Fitting an antibody to the Pam3 plug gp18 domain

The site on this target, a cyanophage baseplate Pam3 plug gp18 domain-containing protein, poses a mixed chemical problem. Its strands and loops set acidic and basic side chains beside hydrophobic ones, so a binder must accommodate both charges, cover nonpolar surface and find partners for exposed backbone.

Target sequence: MSSYEIPIIDVPYQRLKTFLNGVDVALSLNWNDWLGRWSLDVEIDDETRVAGLRLVPGTDLVAGFNLGIGRLVLVDWAGRGGNPGRADLPSGTFRLISMA

Starting antibody Fv: VH: QVQLVESGGGVVRPGRSLRLSCAASGFTFSNYRMNWVRQAPGKGLEWVAYIRDDGRRKYYRDSVKGRFTISRDDSKNTLYLQMNSLRTEDTAVYYCARQNQVYGYNGTYYDILDVWGLGTTVTVSS VL: DIVMTQSPLSLSVTPGEPASISCRSSQSLISGDGKYELDWYLQKPGHSPQLLIYLLSNRFSGVPDRFSGSGSGTEYTLKISRVEAEDVGVYYCMQDFGRPYTFGQGTKLEIK

In silico complex, binder last:
């Protein structure tokens, strides 16, 4: 089973282009200060297909959207529990993992 | 030598059509995404249209949507721009540009316009 | 659309002196791996544009080392350490962070 970690930097909004399960995607991460949570947008073929997904650990974030990009899972890497705070993605406390 | 050469420009009245061609040589055309960029007289650069290497995704600036069609024929190493319902504001030099990829950390990638054609002039006037 | 704003729109430089051109974006151009998706193009008089700098600071093949790019946040700078006569033309910044791709207005560089 092939997997790899999506790179994340310490800024409240960021975007990257990559290939997931052979599909050309752009992933955007956005921290909402007011709500205290991270969200994810997924673009395929330069069109937003899904927007505003709350980043929560444990399940395939894109399950049920039938995007063909494989699975995208937020992993509680440190075993801390809860949902990721502002610093928890840049620090690697939680990590975003792509799987076939 | 890697080269892009545009043709098909000319002088036409508003409402008419033109088809631009961009002949590619010196590289495997079917491996590259392609763009059209235009420059109105005395003005700056303006992106117009994009086509993916497999020809299945196309994007246009809003002002040309529904009027312009980008296409490619990989067997002829040629990029096309079909321009219908031309307007005076479409007057420009039209460049084709090759899109290449440079790679970042962990499989991320970035797009550059690394090869530009010579340009072909389109003048739309009554 | 991401707006790219250049300044100055024109400058005249004595040969051998430095030049600096600024570009500002209406939003961050930083990718998740820390790269800025900001490129610089040069259009010499009577010629088509050519790629000069990509990803903020990388010189494209054949570009002299007197050209350098830098920046952070939404502010970017192209510097020429020692301007030569062949550097005359219009400089454009461009973002490829989001569609549609957009260019700055251009900065015309002339020799005094």
């Amino acid at each position: 089973m092939s997997s790899y970690e999506i790179p994340i930097i310490d800024v409240p909004y960021q975007r990257l282009k990559t290939f997931l399960n052979g599909v050309d995607v752009a992933l955007s991460l956005n921290w909402n200060d007011w709500l205290g949570r991270w969200s994810l947008d997924v673009e395929i073929d330069d069109e937003t297909r899904v927007a505003g997904l709350r980043l929560v650990p444990g399940t395939d974030l894109v399950a049920g959207f039938n995007l063909g990009i494989g699975r995208l899972v937020l992993v509680d890497w440190a075993g801390r529990g809860g949902n990721p705070g502002r610093a928890d993605l840049p620090s690697g406390t939680f990590r975003l993992i792509s799987m076939a | 030598q890697v080269q892009l050469v545009e043709s098909g420009g000319g002088v036409v009245r508003p409402g008419r059509s033109l088809r631009l061609s961009c002949a590619a040589s010196g590289f495997t055309f079917s491996n590259y995404r392609m763009n059209w960029v235009r420059q109105a007289p005395g003005k700056g650069l303006e992106w117009v249209a994009y086509i993916r290497d497999d020809g299945r995704r196309k994007y246009y600036r809003d002002s040309v949507k529904g009027r312009f069609t980008i296409s490619r024929d990989d067997s002829k190493n040629t990029l096309y721009l079909q321009m219908n319902s031309l307007r005076t504001e479409d007057t420009a030099v039209y460049y084709c540009a090759r899109q290449n990829q440079v790679y970042g950390y962990n499989g991320t990638y970035y797009d550059i316009l690394d090869v530009w054609g010579l340009g072909t002039t389109v003048t739309v006037s009554s | 659309d991401i707006v790219m704003t250049q300044s100055p729109l024109s400058l005249s430089v004595t040969p051998g002196e430095p030049a600096s051109i600024s570009c500002r974006s209406s939003q961050s151009l930083i990718s998740g791996d820390g790269k800025y998706e900001l490129d610089w193009y040069l259009q010499k008089p009577g010629h088509s544009p050519q790629l000069l700098i990509y990803l903020l600071s990388n010189r494209f093949s054949g570009v002299p080392d007197r050209f350098s790019g830098s920046g952070s946040g939404t502010e970017y700078t192209l510097k020429i350490s020692r301007v030569e006569a062949e550097d005359v033309g219009v400089y454009y910044c461009m973002q490829d962070f989001g569609r549609p791709y957009t260019f700055g207005q251009g900065t015309k560089l002339e020799i005094k």

Residues are numbered sequentially along each chain, and antibody residues are marked heavy or light. All structures and binding effects here are computed estimates that await experimental confirmation. Each round mutates the parent sequence, meaning the best design so far.

Round 1. How should heavy R33Y/light F97A rank against the parent sequence?

Prediction: About level. Heavy Tyr33 replaces a salt bridge to target Asp24 with a hydrogen bond. Light Ala97 gives up packing against target Arg15 but keeps its backbone hydrogen bond. Elsewhere, heavy Tyr109 loses contact with target Asp24, while heavy Tyr50 gains a hydrogen bond to target Asp46, perhaps compensating. The mutations are not kept.

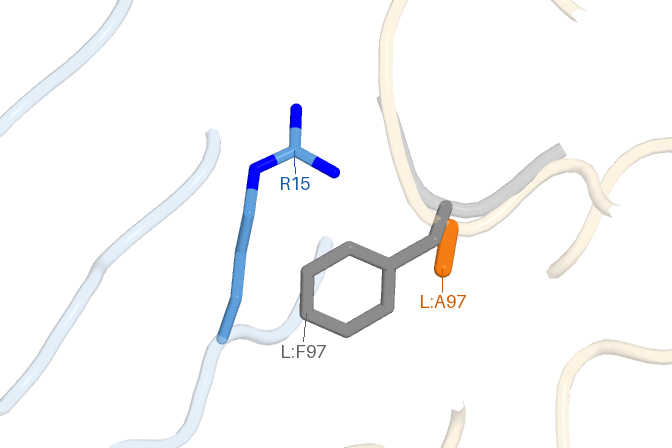
Light F97A beside target Arg15, with the old side chain gray, the new one orange and the target blue. The close-ups each come from a single predicted structure, whose polar contacts are dashed; only those that persist from model to model count as bonds in the text.

Round 2. True or false: heavy R57N should favor binding.

Prediction: False; binding stays about the same. Like arginine, asparagine rests against target Asp45 and hydrogen-bonds to its backbone, suggesting that positive charge is dispensable here. The parent sequence stands.

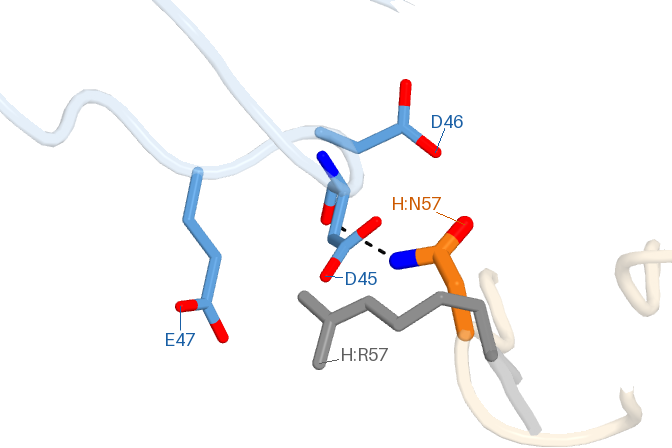
Heavy R57N with target Asp45, Asp46 and Glu47.

Round 3. Should we expect light D96T to leave binding intact, or change it?

Prediction: Leave it intact. This position hydrogen-bonds to target Lys17 through its backbone, which threonine supplies equally well. Light Asp96 stays.

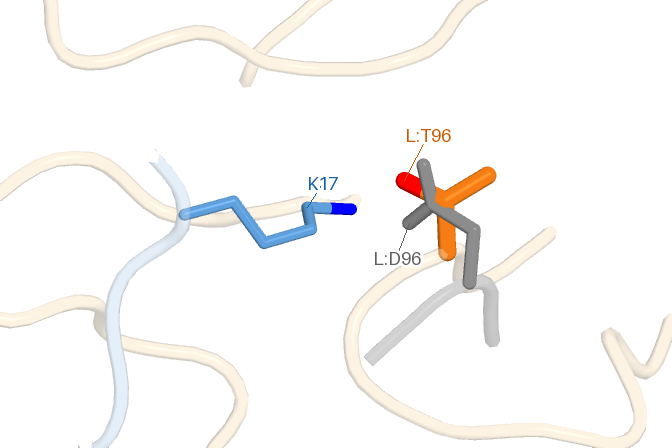
Light D96T with target Lys17.

Round 4. Where should heavy Y109E rank against the parent sequence?

Prediction: Far below it. Heavy Tyr109, in CDR-H3, pairs backbones with target Lys17, lies across Lys17, Thr18, Phe19 and Asp24, and hydrogen-bonds to that aspartate. The variant cannot be placed reliably, but losing the ring and bringing negative charge near target Asp24 are plausible costs.

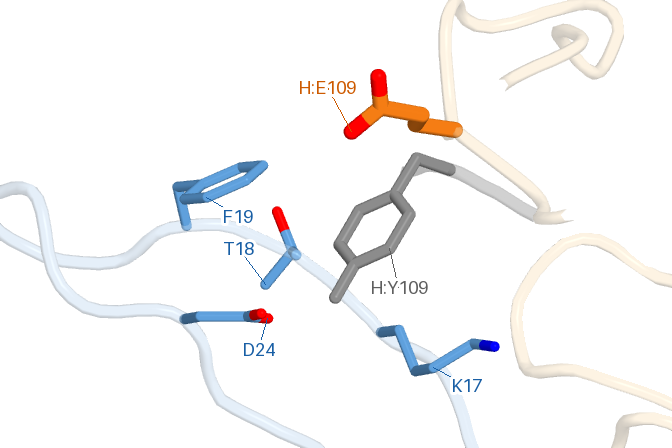
Heavy Y109E, laid onto the parent's pose, with target Lys17, Thr18, Phe19 and Asp24.

Round 5. True or false: heavy R57N/light G98L should favor binding.

Prediction: True. In CDR-L3, light Gly98 only grazes target Arg15, whereas leucine packs against it, plausibly using the arginine's nonpolar stem. Heavy Asn57 stays against target Asp45 and moves its hydrogen bond to Asp46. Since heavy R57N alone is neutral, the leucine probably drives the gain. Both mutations enter the parent sequence.

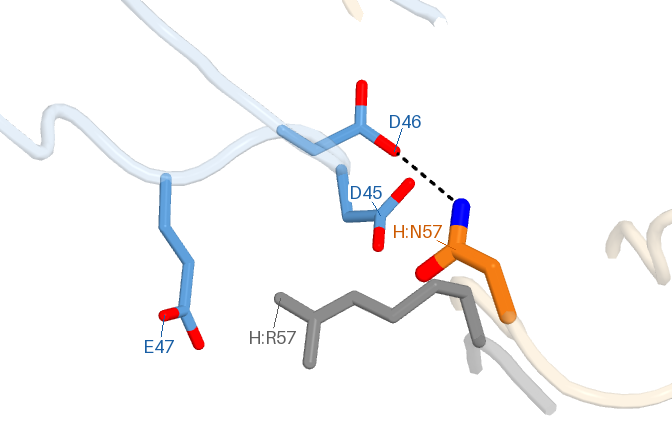
Heavy R57N beside target Asp45, Asp46 and Glu47.

Round 6. Is light G34R expected to preserve binding, or change it?

Prediction: Change it, for the worse. Light Gly34, in CDR-L1, scarcely reaches target Ile9. Arginine packs against that residue, but heavy Thr108 loses contact with target Pro7. The loop may need glycine's small size or flexibility.

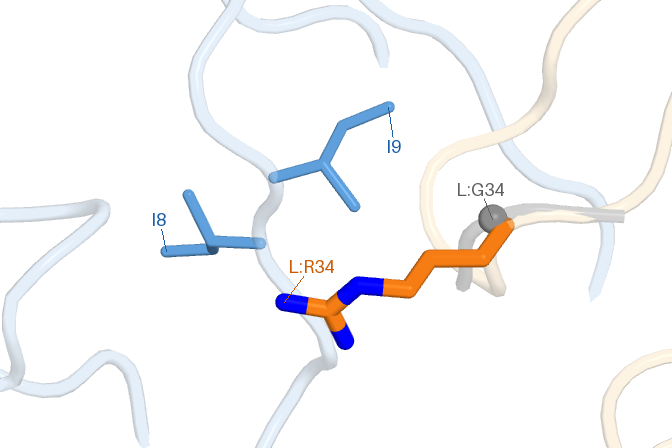
Light G34R with target Ile8 and Ile9.

Round 7. How should heavy N57S compare with the parent sequence?

Prediction: About level. Serine still touches target Asp45 but drops the hydrogen bond to Asp46, which apparently contributes little. Heavy Asn57 stays.

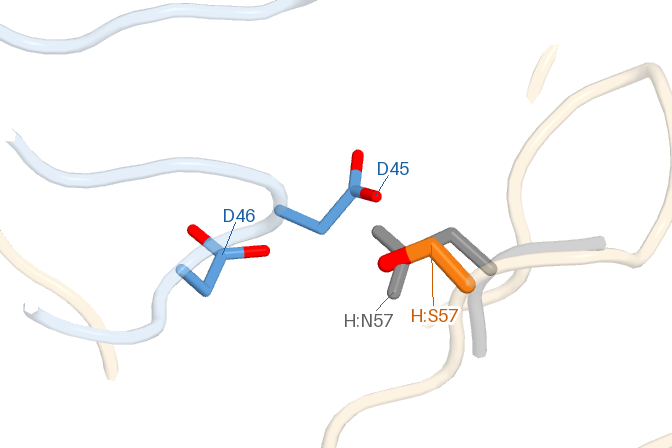
Heavy N57S with target Asp45 and Asp46.

Round 8. True or false: light I30Y should improve binding.

Prediction: False; it strongly disfavors binding. Both side chains contact target Ile9, while heavy Asn106 shifts its packing from target Tyr4 to Pro7. These contacts do not explain so large a loss, though a compact aliphatic group may fit better than a long ring.

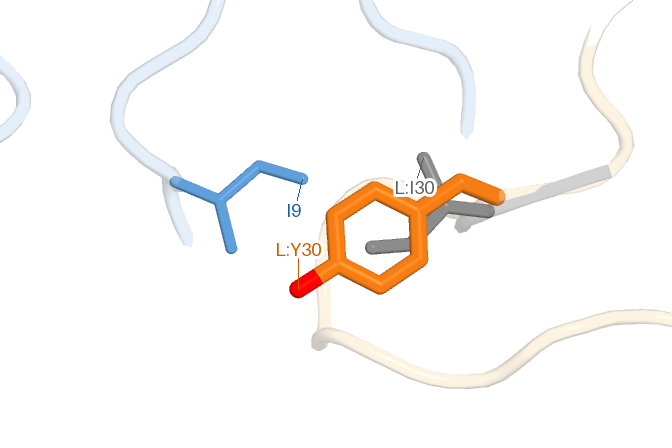
Light I30Y with target Ile9.

Round 9. Should light G34L leave binding as it is, or alter it?

Prediction: Alter it, much for the worse. Leucine turns a marginal contact with target Ile9 into packing, as arginine does. Both a charged and a nonpolar replacement fare badly, suggesting that the trouble lies in giving up glycine.

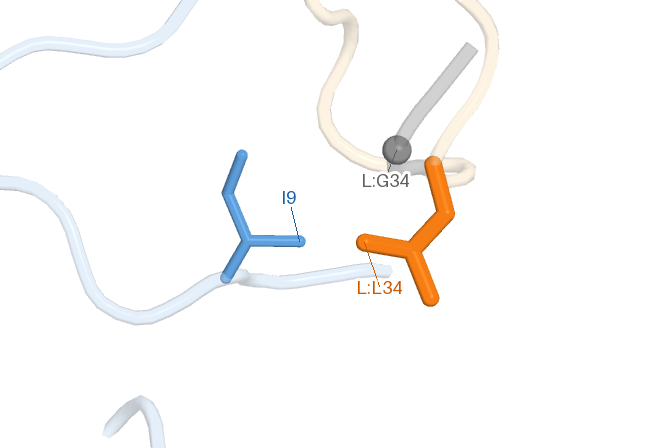
Light G34L with target Ile9.

Round 10. Where should heavy N106G stand relative to the parent sequence?

Prediction: Above it. Heavy Asn106 packs against target Tyr4 and hydrogen-bonds with Tyr4 and Glu5, whereas glycine only brushes this region. Heavy Thr108 also loses packing, while light Asp96 gains a salt bridge to target Lys17. The contacts alone hardly explain the gain, but glycine may relieve strain in CDR-H3. The mutation is carried forward.

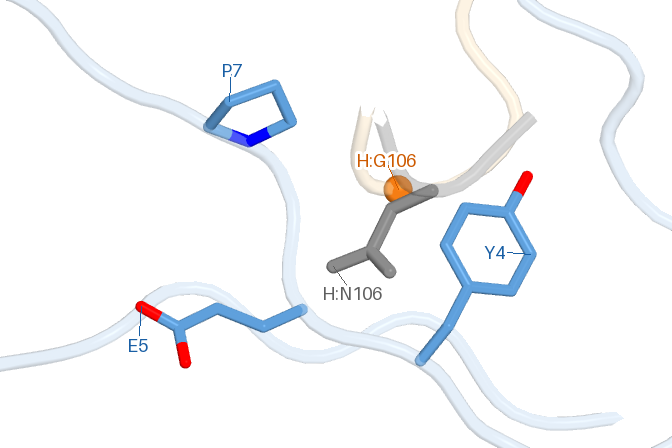
Heavy N106G with target Tyr4, Glu5 and Pro7.

Round 11. True or false: light G32K should favor binding.

Prediction: False; binding is much weaker. Light Gly32 makes a backbone-to-backbone hydrogen bond with target Arg15, a close approach that probably leaves little room for a side chain. The lysine variant yields no dependable model of the complex.

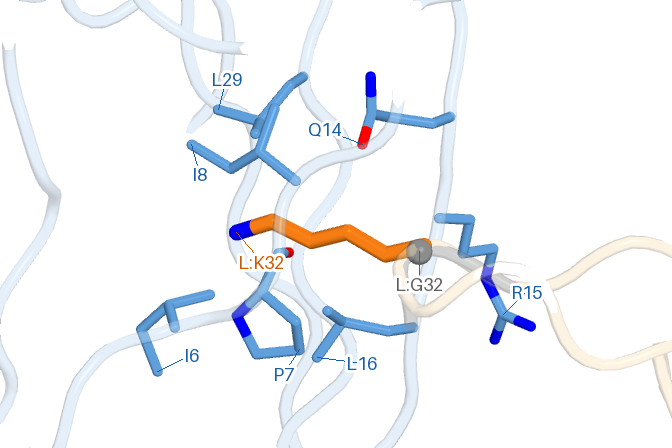
Light G32K, laid onto the parent's pose, with target residues including Pro7, Gln14, Arg15 and Leu16.

Round 12. Should we expect heavy G107N to leave binding intact, or change it?

Prediction: Change it, for the better. Asparagine keeps glycine's backbone hydrogen bond to target Thr18 and adds packing against Tyr4 and Phe19. It also bonds to the backbone of target Phe19 through both its own backbone and its side chain. A small amide seems well suited to this exposed strand, and it joins the parent sequence.

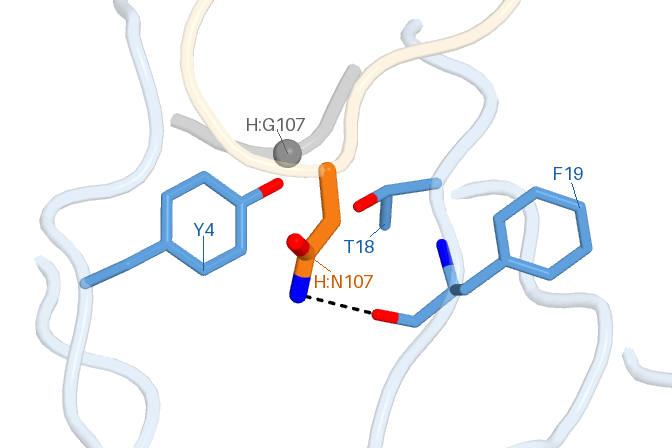
Heavy G107N with target Tyr4, Thr18 and Phe19.

Round 13. How should light G32Y rank against the parent sequence?

Prediction: Far below it. Tyrosine retains the backbone bond to target Arg15 and adds packing against Pro7 and Leu16. However, heavy Arg52 loses its salt bridge to target Asp45, and heavy Tyr103 leaves target Phe19. As with lysine, bulk here may disturb how the antibody sits.

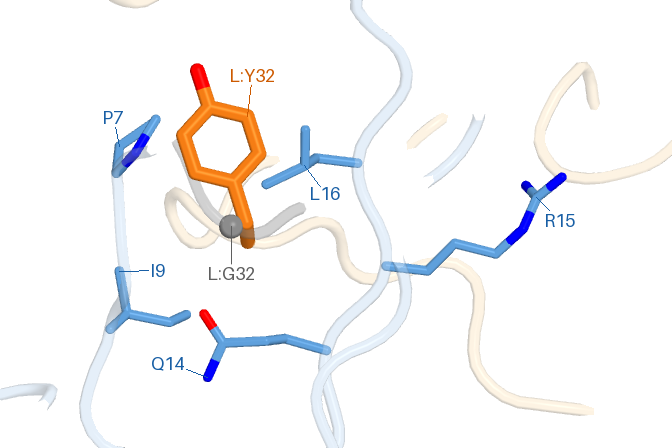
Light G32Y with target Pro7, Ile9, Gln14, Arg15 and Leu16.

Round 14. True or false: light G32Y/F97Y should strengthen binding.

Prediction: False; it greatly weakens binding. Light Tyr97 contacts target Arg15 just as phenylalanine does. Light Tyr32 lies against target Pro7, Gln14 and Leu16, and the bridge from heavy Arg52 to target Asp45 again disappears. Light G32Y is very costly alone, so it probably accounts for this loss.

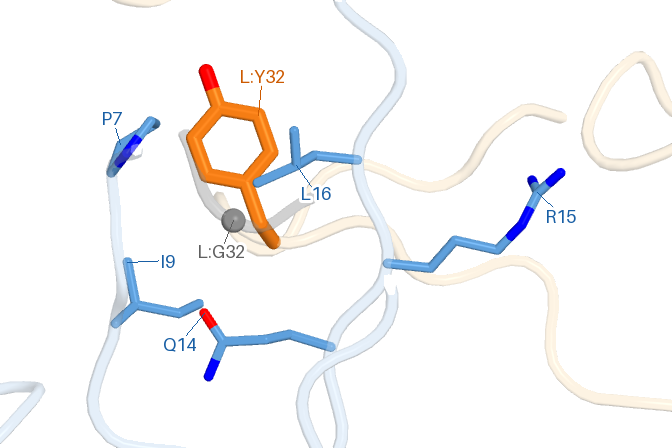
Light G32Y among target Pro7, Ile9, Gln14, Arg15 and Leu16.

Round 15. Is light R99T expected to preserve binding, or change it?

Prediction: Change it, much for the worse. Threonine still touches target Asp46 but offers a hydrogen bond in place of arginine's salt bridge, and heavy Asn57 loses its bond to the same aspartate. A neutral group appears to be a poor substitute for this charge.

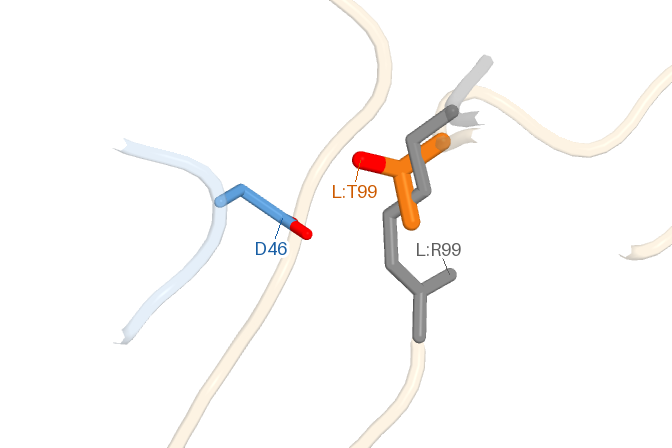
Light R99T with target Asp46.

Round 16. Where should heavy N57S rank against the current parent sequence?

Prediction: About level. As in round 7, serine keeps contact with target Asp45 and loses the hydrogen bond to Asp46 at no clear cost. Heavy Asn57 is retained.

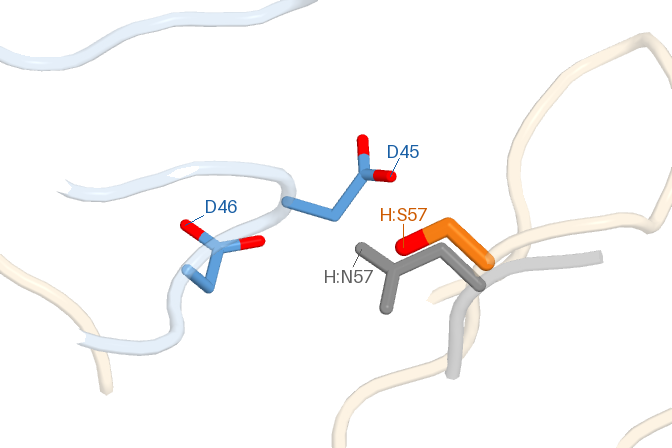
Heavy N57S beside target Asp45 and Asp46.

Round 17. True or false: heavy R33Y/N107W should favor binding.

Prediction: False; it strongly disfavors binding. Heavy Tyr33 hardly reaches target Asp24, forfeiting a salt bridge. Heavy Trp107 keeps the packing and backbone bonds but lacks asparagine's side-chain bond to target Phe19. Bridges from heavy Arg52 to target Asp24 and light Asp96 to target Lys17 also go, although heavy Asp111 gains one to that lysine. Round 1 tolerates heavy R33Y in another setting, which casts suspicion on tryptophan, but neither mutation is tested alone.

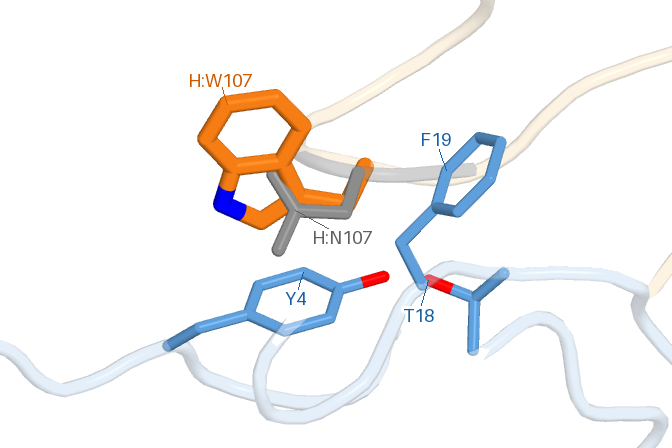
Heavy N107W with target Tyr4, Thr18 and Phe19.

The best design is the round 12 variant, carrying heavy R57N/N106G/G107N and light G98L. It is predicted to bind far better than the start, with a confidently modelled interface.

Final sequence: VH: QVQLVESGGGVVRPGRSLRLSCAASGFTFSNYRMNWVRQAPGKGLEWVAYIRDDGRNKYYRDSVKGRFTISRDDSKNTLYLQMNSLRTEDTAVYYCARQNQVYGYGNTYYDILDVWGLGTTVTVSS VL: DIVMTQSPLSLSVTPGEPASISCRSSQSLISGDGKYELDWYLQKPGHSPQLLIYLLSNRFSGVPDRFSGSGSGTEYTLKISRVEAEDVGVYYCMQDFLRPYTFGQGTKLEIK

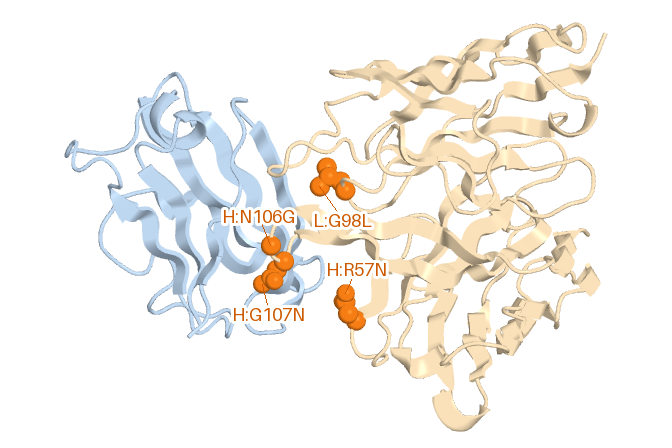
The final complex, with the target pale blue, the antibody pale orange and side chains that differ from the start as orange spheres.

The predictions favor a binder that hydrogen-bonds along the target strand from Arg15 to Phe19 and covers its side chains. That means an aromatic ring at heavy 109, a small amide at heavy 107, a flexible glycine at heavy 106 and probably an aliphatic group at light 98. Beside the strand, they prefer light Ile30 against target Ile9 and a positive light Arg99 against target Asp46. The model also pairs heavy Arg33 and Arg52 with target aspartates, and light Glu37 and Asp96 with target Lys17, though none of these is shown to be essential. Heavy 57 accepts arginine, asparagine or serine.

The predictions disfavor an acid at heavy 109, tyrosine at light 30, loss of charge at light 99, and heavy R33Y/N107W together. They also argue against large side chains in place of light Gly32 and Gly34, even where those side chains add contact with the target.